# A nanobody against a bacterial SnoaL-like protein

A tryptophan on a helix was the landmark of this site on a bacterial SnoaL-like domain-containing protein. An aspartate lay beside it, with further aromatic residues and several loops nearby.

Target sequence: MSSEQFAYKPGTEAFFNIVMEGLKGEVDTDNYWEAVDENAVFEFMYNIPGFANKIEGRQAYMDWFAGYSAVLDSADGLRVYKDADKHAVILEYAVHGVVPSTGKKYDNNFCSIAILKNRKIVHWYDYMDTMAVMLSNTPEDKK

Starting nanobody: DVQLVESGGGLVQPGGSLRLSCAASESTSGDYRSAWYRQGPGEQRELVAVILLFGVIKYADSVKGRFTISRDNAKNMVYLLMSNLRPEDTAVYYCNRNGKEPWGQGTQVTVSS

Folding the sequences together gives this model.
């Protein structure tokens, strides 16, 4: 598995912990990837040039996440809203880090919607500040 | 439906250098994982080098400091610069996009003692 060959950056556990805290009572595991259905679909609800906006399958998302995990230093600000009838959990949280290629700080606020079936995540929707991504990934011009 | 064509392999003496190229038939600008693998006779493919999102690059321990992966999205190309080659680097080298099939035919690298 790619994660065993290339260790996650410190701070990835903070992200996993905040999501798993938000899903407490809704899944049967404390391990993030075990909570994700094999065929889960991840959607990034905005288009950013040069980035995928939909990832189909847990393994594909793990491959995508491997790069993203290198950015993450911490996560905080968790607020949770649950809709028991629709089996949906809405998570608001912030992430903080540094983009390796530019050295720039990355701070973003997320609203993520997890759709659950059989106590596993089957669909995930991310809403976030796309300008934060664009600015942090743009190399610094000398002033 | 994406085609990948590896090239640049060959026979080289220990300590030599080669530059492998991977040409993609479609745009690579949205890729989140560009990788080189290698496979020796009767062995499983093993990851050699990978470029991930946000400029993250990782290498297998066996090639760190000797190999350099790079990508040119304007040309839809991924490269592997191999330096200080050793007999144990002998293998068929494959590039891969996003962890998905299809695989190309690969390019043979042979380091003869």

Residues are numbered sequentially along each chain, not by an antibody convention. All structures and outcomes described here were predicted by computation, not measured. Each design was built from and compared with the best one so far, called the reference.

## 1. Leu52→Met

Leu52, in the binder's CDR2, rested against Ala66 and Gly67 of the target helix. Introduced into the reference, Leu52→Met loosened predicted binding and was discarded. No reliable complex emerged. A branched leucine may suit this shallow surface better than a longer, more flexible methionine.

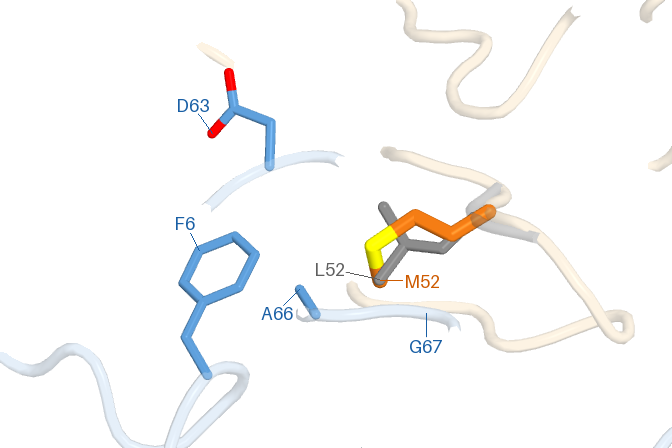
Leu52→Met near target Phe6, Asp63, Ala66 and Gly67, with the old side chain gray, the new one orange and target residues blue. Only one of the repeated predictions is pictured each time, with dashes for its possible hydrogen bonds; some don't hold up in repeat predictions, and the text doesn't count them.

## 2. Ser29→Gln and Phe54→Tyr

Ser29 in CDR1 grazed target Gly50. Phe54 in CDR2 lay among target Phe51, Tyr68, Val71, Val99 and Asn137, its backbone hydrogen-bonding to Ser101. Together, the substitutions made the modelled hold much tighter, and this design became the reference.

Gln29 still only brushed Gly50. Tyr54 kept the ring's neighbours, added Gly67 and retained the backbone-to-backbone bond with Ser101. Tyrosine plausibly suits a hydrophobic pocket with a polar edge, but neither substitution could be credited separately.

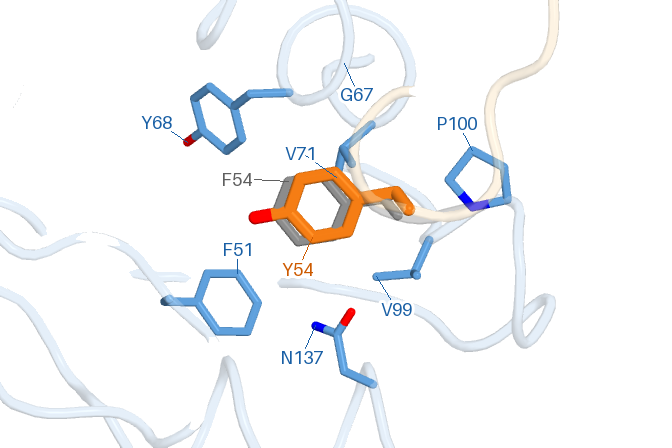
Phe54→Tyr among target Phe51, Gly67, Tyr68, Val71, Val99, Pro100 and Asn137.

## 3. Val56→Phe

Val56 in CDR2 made glancing contact with target Gly67, Ala70 and Pro100. The Val56→Phe variant was predicted to be by far the weaker binder and was dropped. It had no dependable docking position, suggesting that the space between helix and loop could not take a ring.

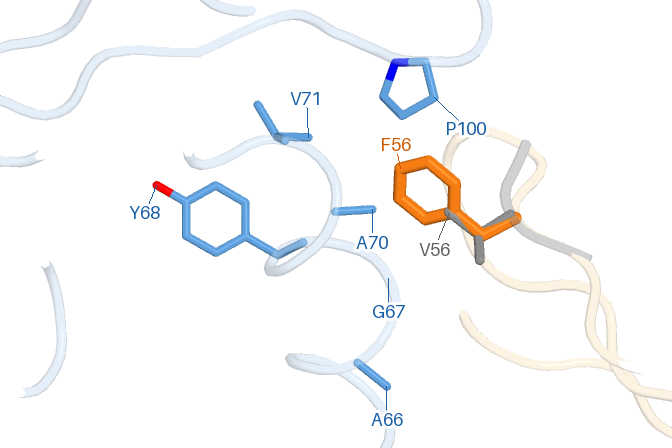
Val56→Phe, overlaid on the reference pose, near target Gly67, Ala70 and Pro100.

## 4. Gly55→Pro

Gly55 in CDR2 lightly touched target Ser101. With Gly55→Pro, computed binding moved downward, and the reference stood. Proline made no lasting contact, while the adjacent Tyr54 lost target Phe51, Asn137 and its backbone bond to Ser101. Proline's restricted backbone probably distorted the turn that presented the tyrosine.

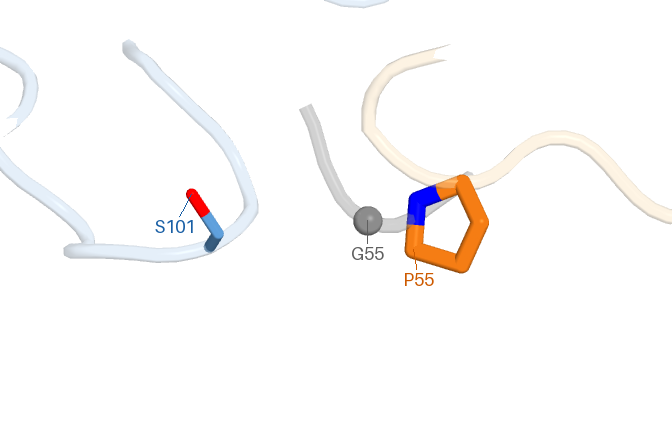
Gly55→Pro beside target Ser101.

## 5. Tyr32→Asn

Tyr32 in CDR1 lay against target Ile55, Asp63 and Trp64. Relative to the reference, Tyr32→Asn gave a much poorer predicted binder and was not kept. The complex could not be placed with confidence. A short amide presumably could not replace the broad ring surface facing the isoleucine and tryptophan.

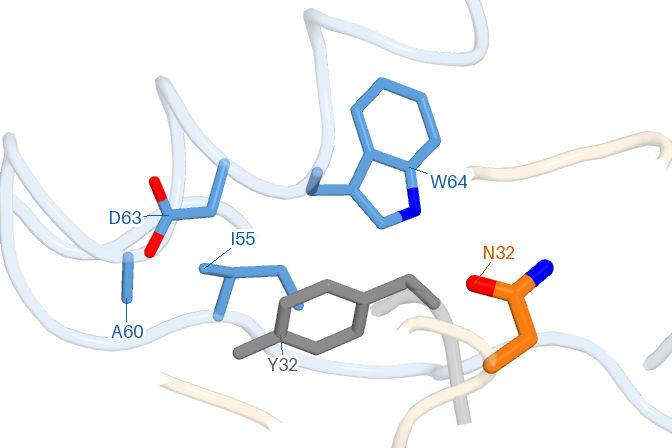
Tyr32→Asn, overlaid on the reference pose, near target Ile55, Ala60, Asp63 and Trp64.

## 6. Arg33→His and Val56→Trp

Arg33 in CDR1 leaned on target Asp63, while Val56 skimmed Gly67, Ala70 and Pro100. The paired substitutions greatly loosened modelled binding, and both were discarded. No trustworthy pose was found. Tryptophan may have crowded the site as phenylalanine seemed to, and histidine gave up most of the positive charge near the aspartate, but the effects could not be separated.

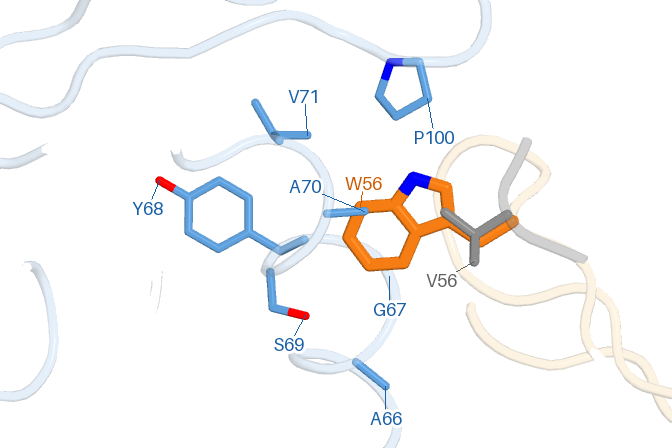
Val56→Trp, overlaid on the reference pose, near target Gly67, Ala70 and Pro100.

## 7. Gly30→Val and Tyr54→Phe

Gly30 in CDR1 brushed the target loop at Gly50, Phe51 and Ala52, and Tyr54 occupied the pocket around target Tyr68 and Val71. These substitutions left the predicted hold far looser and were not retained. The binding arrangement became uncertain. Phenylalanine had docked in the starting design, which cast some suspicion on the branched valine, although loss of the hydroxyl could also have mattered.

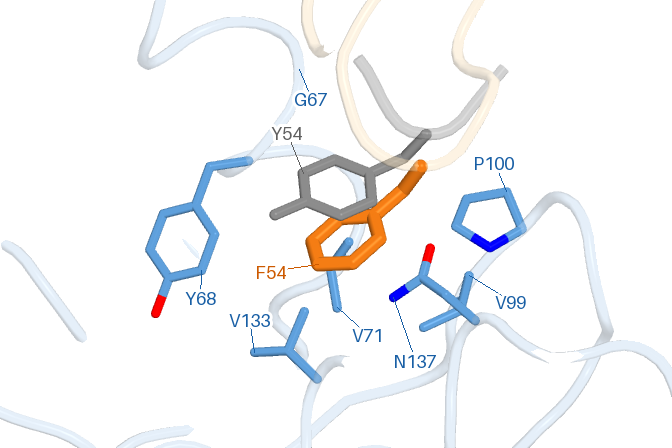
Tyr54→Phe among target Gly67, Tyr68, Val71, Val99, Pro100, Val133 and Asn137.

## 8. Tyr32→Phe

The binder's Tyr32 still covered target Ile55, Asp63 and Trp64. The Tyr32→Phe variant was computed to be much the weaker binder, so tyrosine stayed. No convincing complex formed, although only a hydroxyl had been removed. That group may have suited the polar surroundings of Asp63, but the reference showed no hydrogen bond to explain so large an effect.

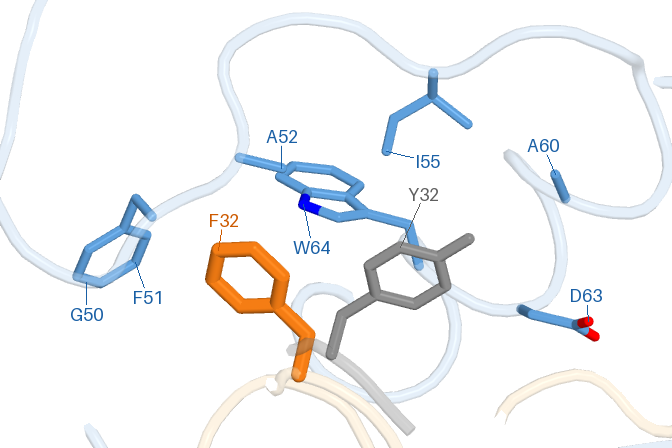
Tyr32→Phe, overlaid on the reference pose, near target Ile55, Ala60, Asp63 and Trp64.

## 9. Gly99→Asn

Gly99 in the binder's CDR3 had no persistent contact with the target. With Gly99→Asn, predicted binding moved upward, and the design became the reference. The asparagine lay against target Asp63 and hydrogen-bonded to it. An amide can donate to a carboxylate, so the gain probably came from giving an unused position a complementary partner.

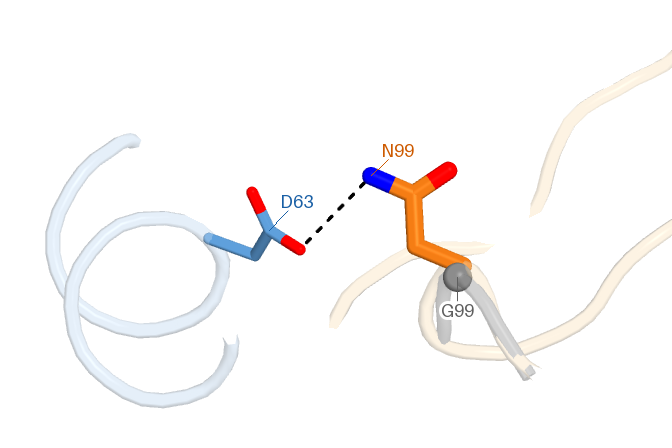
Gly99→Asn beside target Asp63.

## 10. Leu53→Ala

Leu53 in CDR2 pressed against target Trp64. Relative to the reference, Leu53→Ala made a better predicted binder and was carried forward.

Alanine still reached Trp64, and the pose shifted so that the binder's Val56 settled onto target Pro100. Tyr54 gave up target Phe51, Gly67 and its backbone-to-backbone bond with Ser101. The smaller side chain may have allowed easier seating, though this exchange of contacts did not clearly explain the gain.

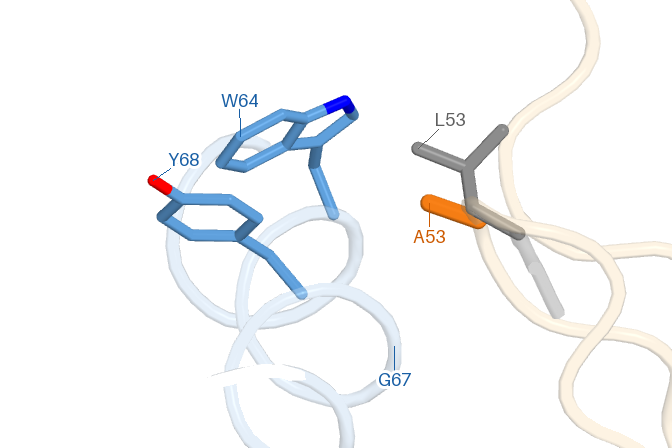
Leu53→Ala near target Trp64, Gly67 and Tyr68.

## 11. Tyr32→Phe and Leu52→Arg

The binder's Tyr32 met target Ile55, Asp63 and Trp64, and its Leu52 met Ala66 and Gly67. Together, the substitutions sharply loosened computed binding and were rejected.

Both new residues kept those neighbours, and Arg52 added a hydrogen bond to the backbone of Asp63. However, the pose moved and the binder's Ala53 lost Trp64. Tyr32→Phe had already fared badly alone, so arginine's own effect remained unknown.

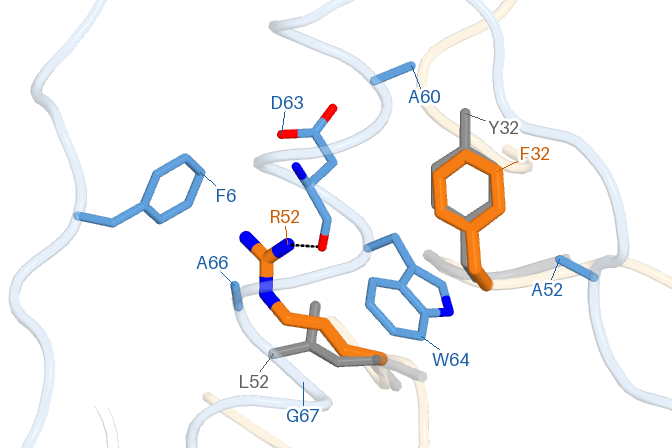
Tyr32→Phe and Leu52→Arg near target Asp63, Trp64, Ala66 and Gly67.

## 12. Tyr32→Gly

This substitution removed the CDR1 side chain that spanned target Ile55, Asp63 and Trp64. It left the modelled hold far looser, and the reference was unchanged.

Glycine scarcely reached Trp64. In a shifted pose, the binder's Asp31 contacted target Phe51 and hydrogen-bonded to the backbone of Gly50 and Ala52. These loop contacts apparently could not compensate for the missing tyrosine.

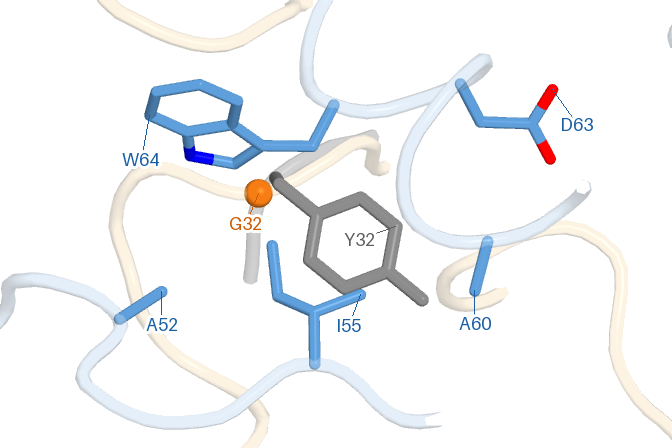
Tyr32→Gly near target Ala52, Ile55, Ala60, Asp63 and Trp64.

## 13. Tyr54→Gly

The binder's Tyr54 now sat among target Tyr68, Val71, Val99 and Asn137, with a hydrogen bond from its backbone to Ser101. The Tyr54→Gly variant was predicted to bind far more weakly and was set aside. It found no reliable pose, probably because glycine emptied the pocket and made the loop more flexible.

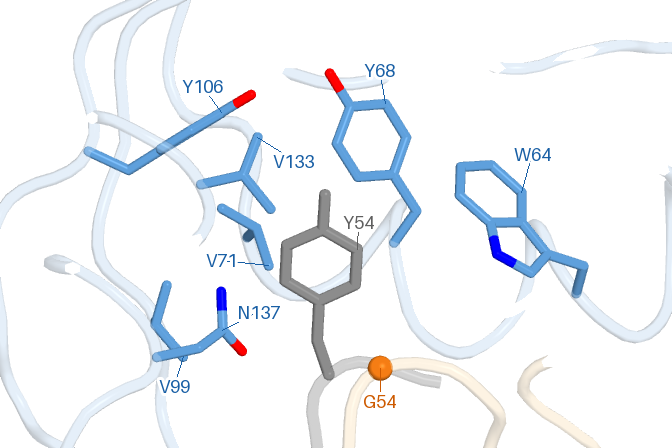
Tyr54→Gly, overlaid on the reference pose, among target Tyr68, Val71, Val99 and Asn137.

## 14. Tyr32→Phe and Gly55→Pro

The binder's Tyr32 rested on target Ile55, Asp63 and Trp64, while Gly55 grazed Ser101. With both replaced, computed binding fell steeply, and neither substitution was kept. The complex was poorly defined. Each had been unfavorable alone in an earlier reference, and combining them brought no rescue.

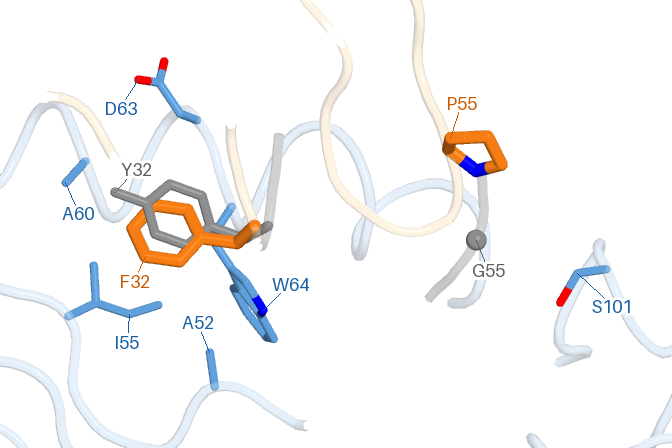
Tyr32→Phe and Gly55→Pro with target Ile55, Asp63, Trp64 and Ser101.

## 15. Gly30→Asp

Gly30 in CDR1 remained in only slight contact with target Gly50, Phe51 and Ala52. Relative to the reference, Gly30→Asp made a better predicted binder and was adopted.

Aspartate hydrogen-bonded to the backbone of Gly50 and Phe51 and lay against Phe51 and Ala52. The binder's Gln29 gained target Pro49, and Tyr54 regained Phe51. A carboxylate can accept bonds from exposed backbone amides, which the valine tried earlier could not, and this probably secured CDR1 to the loop.

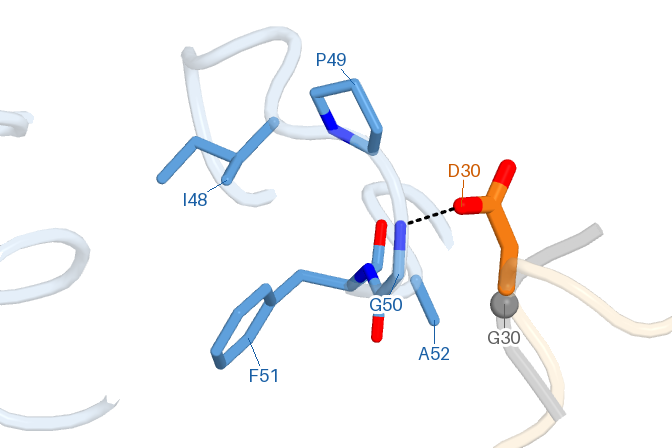
Gly30→Asp beside target Ile48, Pro49, Gly50, Phe51 and Ala52.

## The final design

The best design carried Ser29→Gln, Gly30→Asp, Leu53→Ala, Phe54→Tyr and Gly99→Asn. It had a confidently modelled interface and was predicted to bind far better than the starting nanobody.

Final sequence: DVQLVESGGGLVQPGGSLRLSCAASESTQDDYRSAWYRQGPGEQRELVAVILAYGVIKYADSVKGRFTISRDNAKNMVYLLMSNLRPEDTAVYYCNRNNKEPWGQGTQVTVSS

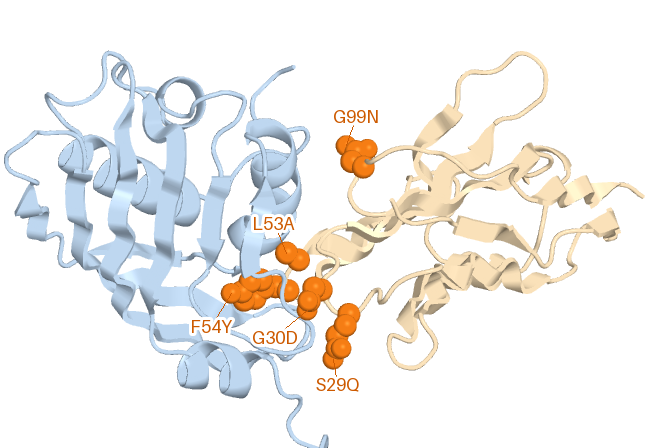
The final complex, with the target pale blue, the binder pale orange and side chains that differ from the start shown as orange spheres.

## What the target wants from a binder

The predictions favored two aromatic anchors. Binder position 32 called for tyrosine against target Ile55, Asp63 and Trp64, where even phenylalanine fell short. Position 54 called for a ring in the pocket around target Tyr68 and Val71, with tyrosine in the best design.

Around these anchors, the models favored short polar side chains with well-placed partners: aspartate at binder position 30 for the backbone of target Gly50 and Phe51, and asparagine at 99 for target Asp63. The binder's Gln29 also engaged the Gly50 loop, though it was never tested alone. Along the target helix, CDR2 did best with modest aliphatic residues, namely leucine at 52, alanine at 53 and valine at 56.

The predictions argued against replacing Tyr32, stripping the ring from position 54, and placing methionine at 52, proline at 55 or a bulky aromatic at 56. New hydrogen bonds accompanied predicted gains only when both anchoring tyrosines stayed in place.